Researcher: The target is a bacterial phosphohistidine phosphatase.

Target sequence: MDSGRILLMRHAEKPADPTDPNLSPAGKQRAAQLANYIPSVFGKPDFLFASAISKRSRRPLETLEPLSTAIGVAIDTDFADQDYSALAHELWSNAKYNGKLIVICWHHGNIPSLADALRAKAGDYPDPWNPLVFNLILQFDIAQGASTVTQVTEPF

Starting binder: QSNGPPTPEQKELKALLRKEFAKFQAKLKKEGKPISAKMVAAMIDFLAENLNGSIETAAIIADMYFDDVAPKDFAEMMKIIVKGLKKVAGLQ

Predicted starting complex, target first:
């Protein structure tokens, strides 16, 4: 993509039980609120990406599911957490993303690395991502292969 | 006088865990699965603040800091943490 917008976020709240790979009740509420918030503030996303399902987490997928249903856009889960460079390469190299609005839901441990691969500057995002933060969106505005990053706080 | 310096037990736990997690991080990097050194450091500090907590509490803390580590690697992290806690705090 040579232009457009990417919204990069962590998955919504997780339960206290480390063996539960799903969203907590609070996380499900956040996911539902995102389905209304994202289209109303940013417009209808053209593409949705969630870090691939693993034995330990379905949460990136589950975070975007209410939004996916609301806007009729499928969630791409082809990239695992460690594949952030491959996702960034796909986005930079494929013209189908030109001028598009893209949402990416990821795991907080690799959001800094994914943000760098999406050409953020070191001051543009928290590193490390605070593990108690679930309401932060990194907004990438892309023009001519360069990224300008704005941090946006969800009002919920 | 310093207000809230780490206790000797907290210092010992941090030193132990930093040493063992450095080895673990190096192992994961060789396997193509690097984890954030900054995230590991933050987790160790929080574990030290909660060194008298249960093993269940330690598992909750590790899970807070690492969303998607493979089950075998999470189990290894917990082995490192539990061994450190037992050595320093004598927990159970």
């Amino acid at each position: 993509m040579d232009s457009g917008r990417i919204l990069l976020m962590r998955h919504a709240e997780k339960p206290a039980d480390p063996t539960d790979p799903n969203l907590s009740p609070a996380g499900k509420q956040r996911a539902a609120q995102l389905a209304n918030y994202i289209p109303s503030v940013f417009g209808k996303p053209d593409f949705l990406f969630a870090s691939a399902i693993s034995k330990r987490s379905r949460r990136p997928l589950e975070t975007l599911e209410p939004l996916s249903t609301a806007i009729g856009v499928a969630i791409d889960t082809d990239f695992a957490d460690q594949d952030y460079s491959a996702l960034a390469h796909e986005l930079w190299s494929n013209a189908k993303y030109n001028g598009k609005l893209i949402v990416i839901c990821w795991h907080h441990g690799n959001i800094p690395s994914l943000a760098d691969a999406l050409r953020a500057k070191a001051g543009d995002y928290p590193d490390p991502w605070n593990p108690l933060v679930f309401n932060l969106i990194l907004q990438f505005d892309i023009a001519q292969g360069a990224s300008t990053v704005t941090q946006v706080t969800e009002p919920f | 006088q310093s207000n809230g310096p780490p206790t000797p037990e907290q210092k010992e736990l941090k030193a132990l865990l930093r040493k063992e997690f450095a080895k673990f991080q190096a192992k994961l990097k060789k396997e193509g699965k690097p984890i954030s050194a900054k995230m590991v450091a933050a987790m160790i500090d929080f574990l030290a603040e909660n060194l008298n907590g249960s093993i269940e509490t330690a598992a909750i803390i590790a899970d807070m800091y690492f969303d998607d580590v493979a089950p075998k690697d999470f189990a290894e992290m917990m082995k490192i943490i539990v061994k450190g806690l037992k050595k320093v705090a004598g927990l159970q």

Modeller: The structures and effects discussed here come from a prediction model, and real binding may differ.

Researcher: What does P71D do in the binder's fourth helix?

Modeller: Predicted affinity is about the same, so the parent sequence stays. Proline rests against the target's K55 and R56. Aspartate trades that for a salt bridge to R56, while binder F66 loses its backbone hydrogen bond to that arginine. Gain and loss may cancel.

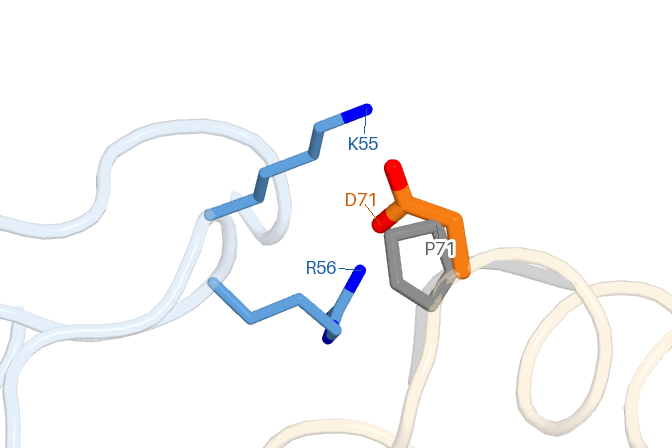
P71D near target K55 and R56, with the old side chain gray, the new one orange and target residues blue. These views use one predicted model apiece and draw its polar contacts as dashes; only those that persist from model to model count as bonds in the text.

Researcher: And D67E+D68N, in the preceding loop?

Modeller: This candidate is predicted to bind more tightly and becomes the parent sequence. The longer E67 keeps the salt bridges to target R10 and K14 and adds hydrogen bonds to H107 and, through its backbone, R56. N68 still bonds to target S54, but replaces a likely repulsion from D81 with hydrogen bonds to D81 and H107. Either change could contribute.

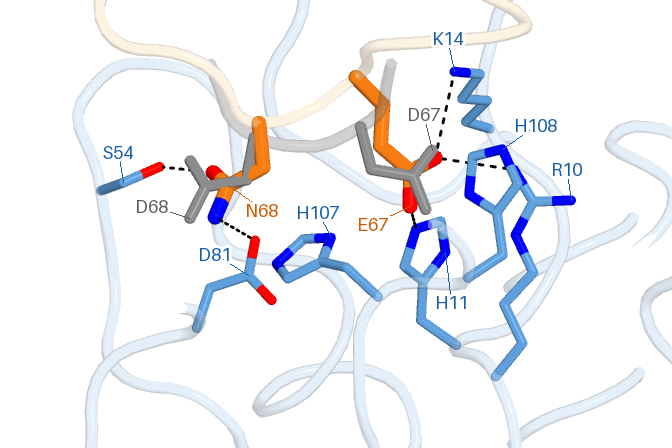
D67E+D68N with target R10, H11, K14, S54, D81, H107 and H108.

Researcher: What about M39Q, in the second helix?

Modeller: It scores below the parent sequence. Methionine lies against target H108 and P128, whereas glutamine touches only G109. Those rings probably suit a nonpolar neighbor.

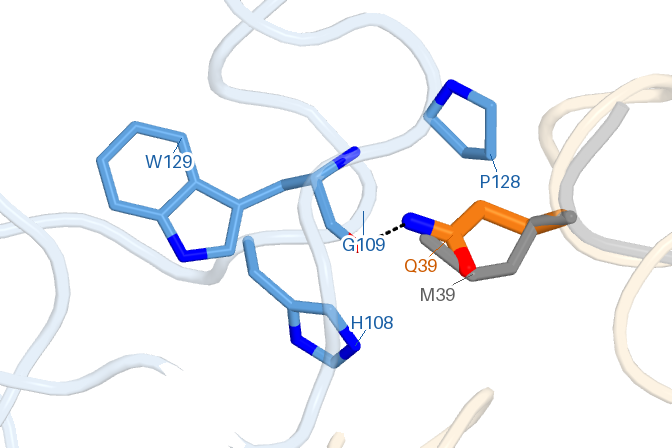
M39Q with target H108, G109, P128 and W129.

Researcher: Next door, K38M?

Modeller: Predicted affinity is lower. Methionine keeps lysine's contact with target P128 but loses D127, salt bridge included, which suggests the positive charge matters.

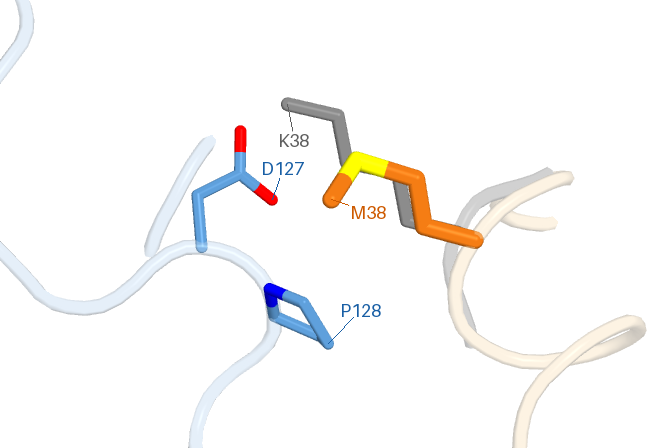
K38M with target D127 and P128.

Researcher: How does M39Q+A42M fare?

Modeller: It is expected to reduce affinity. Binder A42 has no stable contact, and methionine there reaches target P128. Q39 also touches P128 and bonds to the backbone of target W129, but these gains apparently don't replace M39's fit against H108.

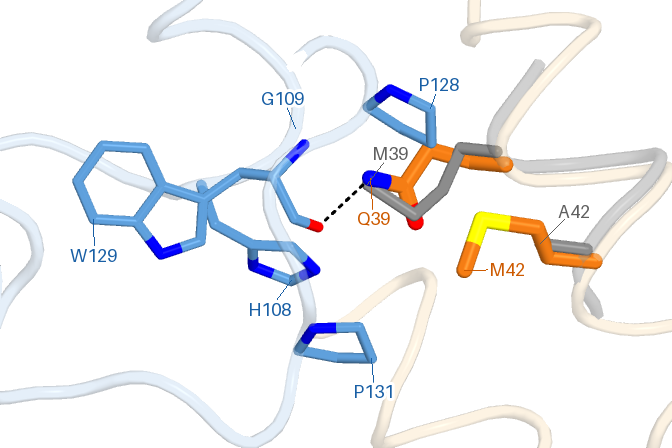
M39Q+A42M with target H108, G109, P128, W129 and P131.

Researcher: In the third helix, M64R?

Modeller: That is predicted to bind much more weakly. Arginine keeps the backbone hydrogen bond to target H108 and the contact with L132, and adds P131. Lost contacts don't explain it, though a charge may be costly on this nonpolar patch.

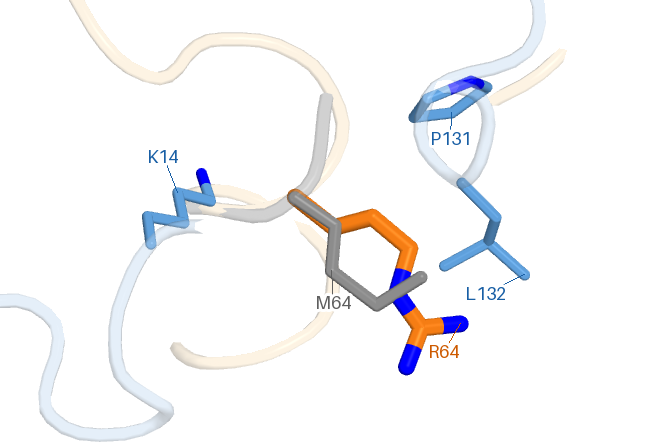
M64R with target K14, P131 and L132.

Researcher: And M64Y?

Modeller: It scores far below the parent sequence. The binder can't be placed reliably, so tyrosine's contacts are unknown. Perhaps the space beside target L132 takes a flexible, uncharged methionine more readily than a rigid ring.

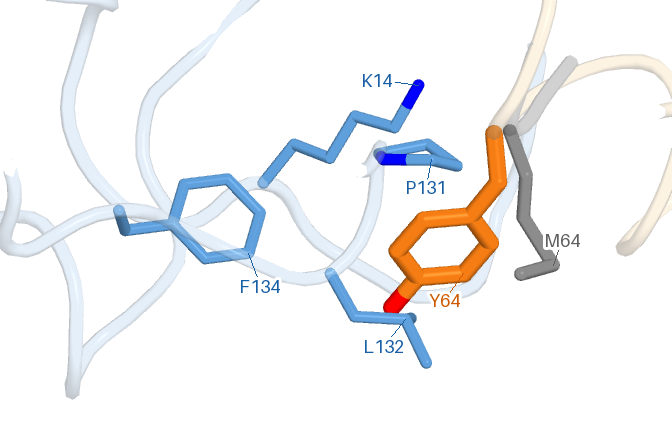
M64Y with target K14, P131, L132 and F134.

Researcher: One position back, D63W?

Modeller: Predicted affinity drops. Tryptophan spreads along the target loop from K14 to P18 and reaches R59, but gives up aspartate's salt bridges to K14 and R56. Binder M64 also loses its hydrogen bond to target H108, and E67 and N68 lose theirs to H107. Broader contact seems a poor substitute for these polar links.

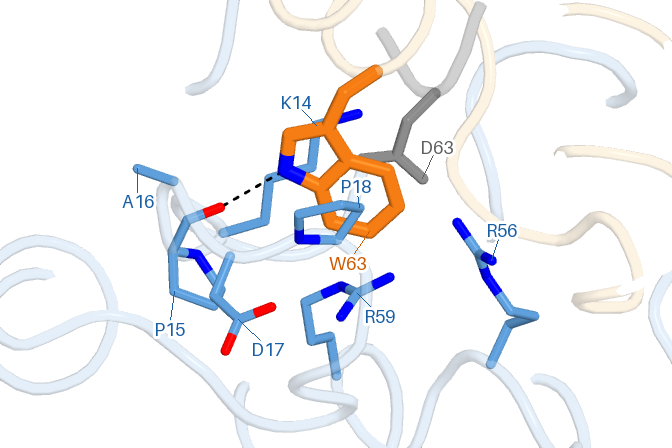
D63W with target K14, P15, A16, D17, P18, R56 and R59.

Researcher: What happens with A42M+F66A?

Modeller: Predicted affinity is far lower, and the docking becomes uncertain. In the parent sequence A42 has no lasting target contact and F66 only grazes target R56, so interface contacts don't account for it.

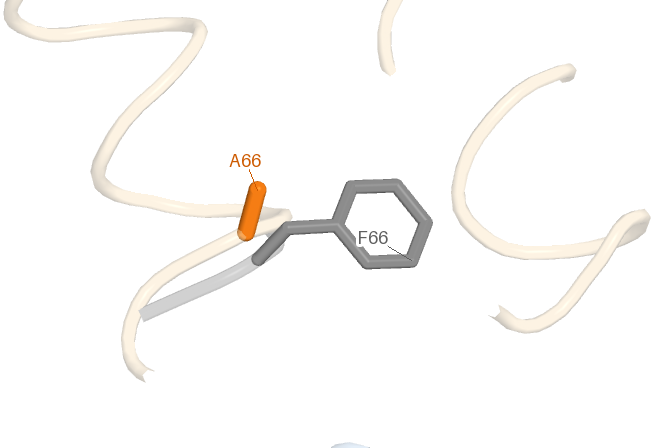
F66A, with no target residue near enough to be drawn.

Researcher: And M39Q+F66A?

Modeller: This too scores far below the parent sequence, with no trustworthy placement. M39Q alone removes contacts with target H108 and P128 yet still docks. F66A is common to both unplaced pairs, so phenylalanine may support the binder's own fold, although F66A is not seen alone.

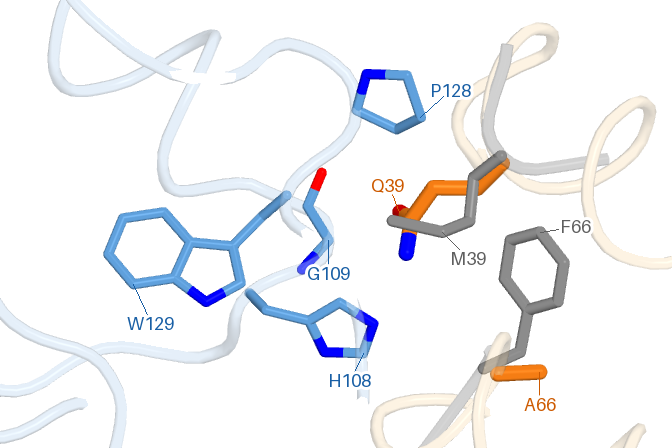
M39Q+F66A with target H108, G109, P128 and W129.

Researcher: What about S36T, in the loop before the second helix?

Modeller: It is predicted to bind more weakly. Serine brushes target G109, and threonine brushes G109 and S113. Such faint contacts offer no clear reason.

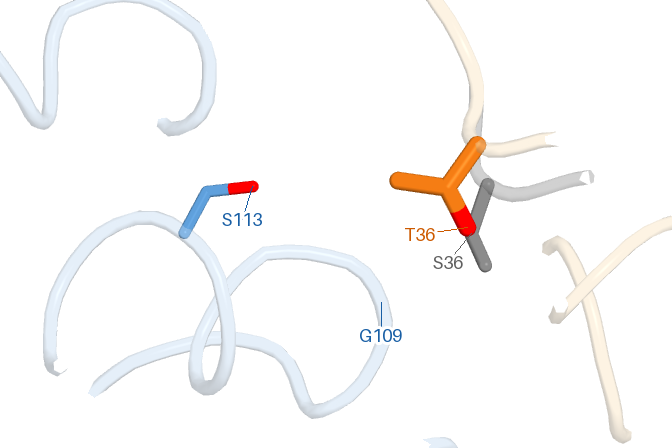
S36T with target G109 and S113.

Researcher: Back in the fourth helix, P71F?

Modeller: That is expected to enhance affinity, and it joins the parent sequence. Phenylalanine keeps the contacts with target K55 and R56 and extends to T19. Its ring plausibly covers more of the long lysine and arginine side chains than proline can.

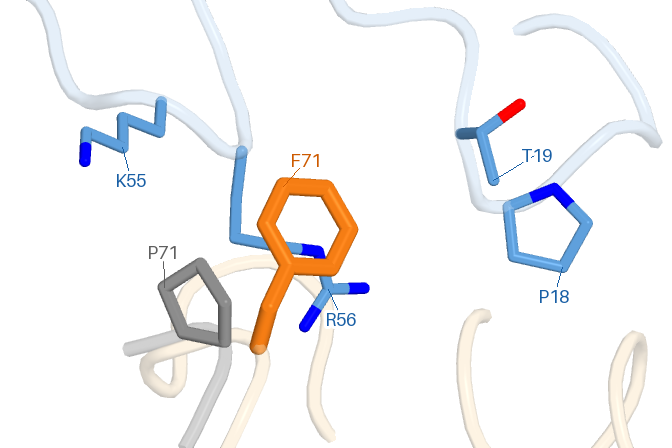
P71F with target P18, T19, K55 and R56.

Researcher: Near the binder's C-terminus, A89G?

Modeller: It scores above the parent sequence and is carried forward. Neither residue makes a sustained contact with the target, so the interface doesn't explain the gain.

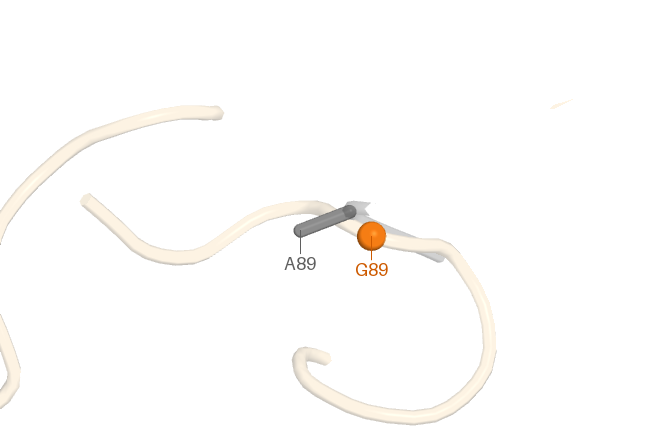
A89G, with no target residue within drawing range.

Researcher: What does reverting with N68D do?

Modeller: Predicted affinity falls sharply. Aspartate keeps the contacts with target S54 and H107, but the hydrogen bond to D81 becomes a close approach of like charges. With E67 unchanged, this isolates the value of the neutral amide, which can donate a hydrogen bond to the target's acid.

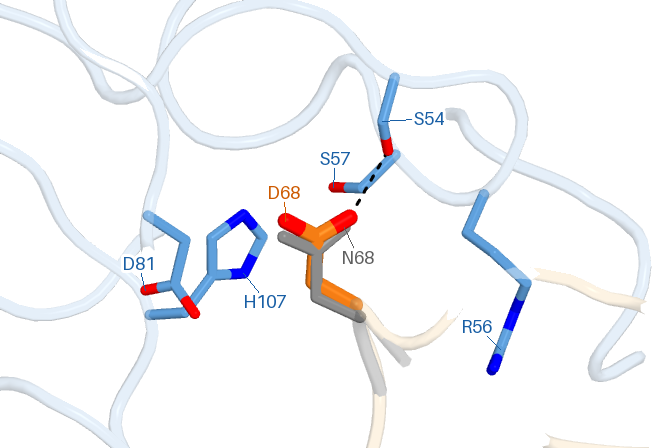
N68D with target S54, R56, S57, D81 and H107.

Researcher: And D63M?

Modeller: The candidate is predicted to bind far more weakly. Methionine retains the backbone bond to target K14 and the contact with P18, but cannot form salt bridges to K14 and R56. Binder F74 also loses touch with R56. As with tryptophan, the missing negative charge is the likely cause.

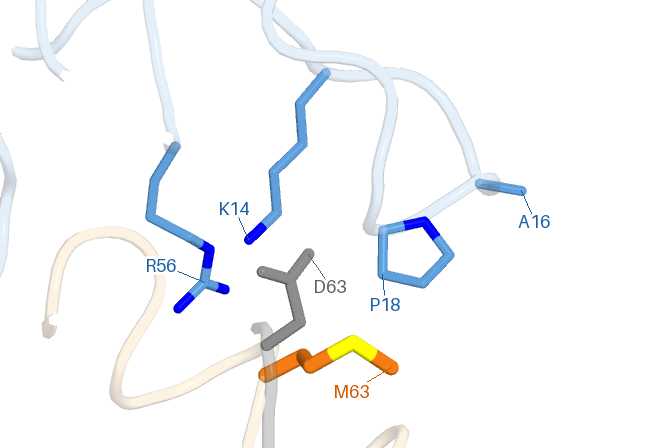
D63M with target K14, A16, P18 and R56.

Researcher: How about N68F?

Modeller: It is expected to reduce affinity greatly. Phenylalanine loses asparagine's contacts with target S54, D81 and H107, making just a backbone bond to R56. Binder K38's salt bridge to target D127 also disappears, so the bulky ring may shift the whole binder.

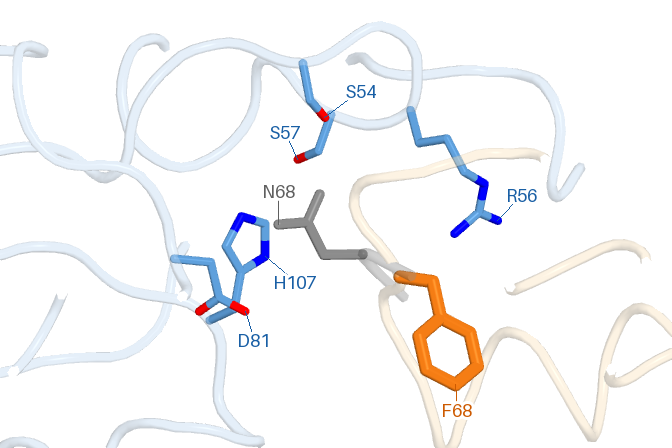
N68F with target S54, R56, S57, D81 and H107.

Researcher: What comes of D63N+E67D?

Modeller: It scores far below the parent sequence. N63 hydrogen-bonds to target R56 and the backbone of P15 and A16, but loses the salt bridges. The shorter D67 still pairs with target R10 and K14, yet no longer hydrogen-bonds to H107. Losing charge at 63 fits the other changes there, but the two effects can't be separated.

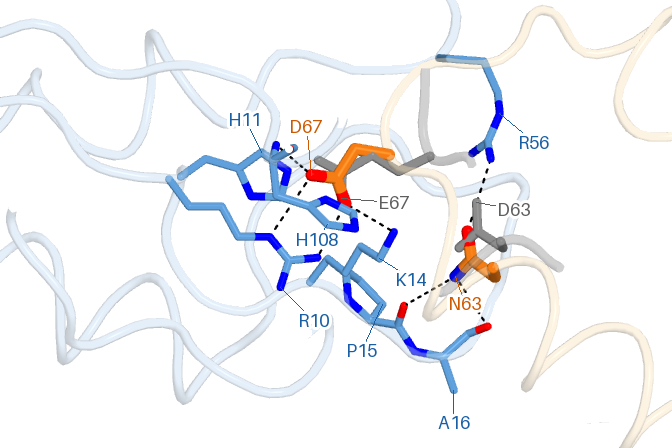
D63N+E67D with target R10, H11, K14, P15, A16, R56 and H108.

Researcher: And F66M?

Modeller: Predicted affinity is lower. Both residues only skim target R56, so the contacts don't explain it. A role within the binder would fit, with methionine replacing the ring imperfectly and alanine less well still.

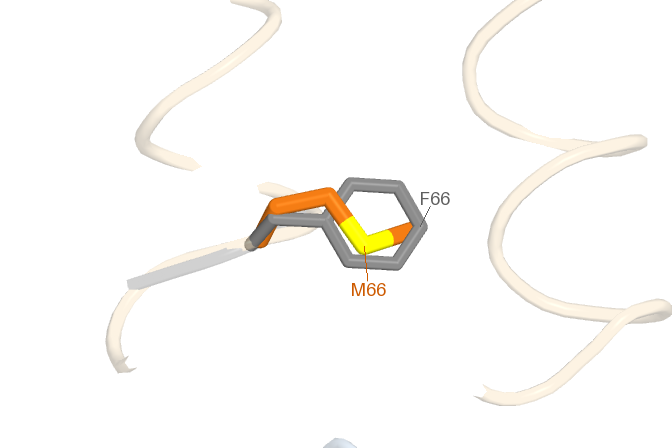
F66M, with no target residue close enough to appear.

Researcher: Which candidate comes out on top?

Modeller: The one carrying D67E+D68N+P71F+A89G, which is predicted to bind far more tightly than the starting binder, with a confidently modelled interface.

Final binder: QSNGPPTPEQKELKALLRKEFAKFQAKLKKEGKPISAKMVAAMIDFLAENLNGSIETAAIIADMYFENVAFKDFAEMMKIIVKGLKKVGGLQ

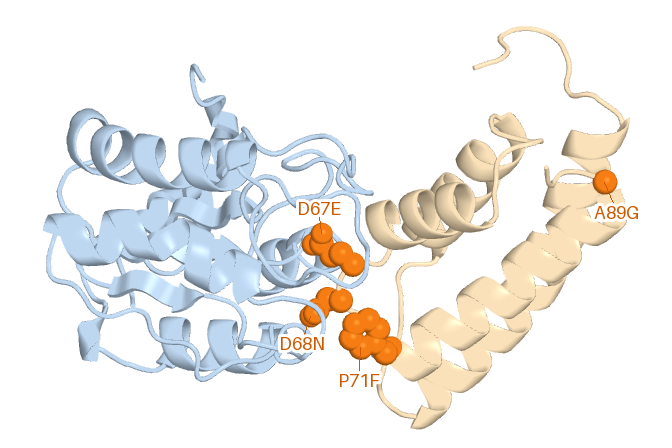
The final complex, with the target pale blue, the binder pale orange and side chains that differ from the start as orange spheres.

Researcher: So what does this target want from a binder?

Modeller: The predictions favor acids facing its basic residues: binder D63 against target K14 and R56, and E67 against R10 and K14, among the histidines H11, H107 and H108. The preference for glutamate over aspartate at 67 rests only on paired changes. Binder position 68 calls for a small, neutral hydrogen-bonding side chain, asparagine, to meet target S54 and D81.

Around that polar center, they favor binder K38 paired with target D127, M39 against H108 and P128, M64 against L132, and an aromatic F71 across T19, K55 and R56. Binder F66, S36 and G89 are also preferred, for reasons the contacts don't reveal.

They argue against an acid or a bulky ring at 68, removing the charge at 38 or 63, glutamine at 39, arginine or tyrosine at 64, and replacing the ring at 66.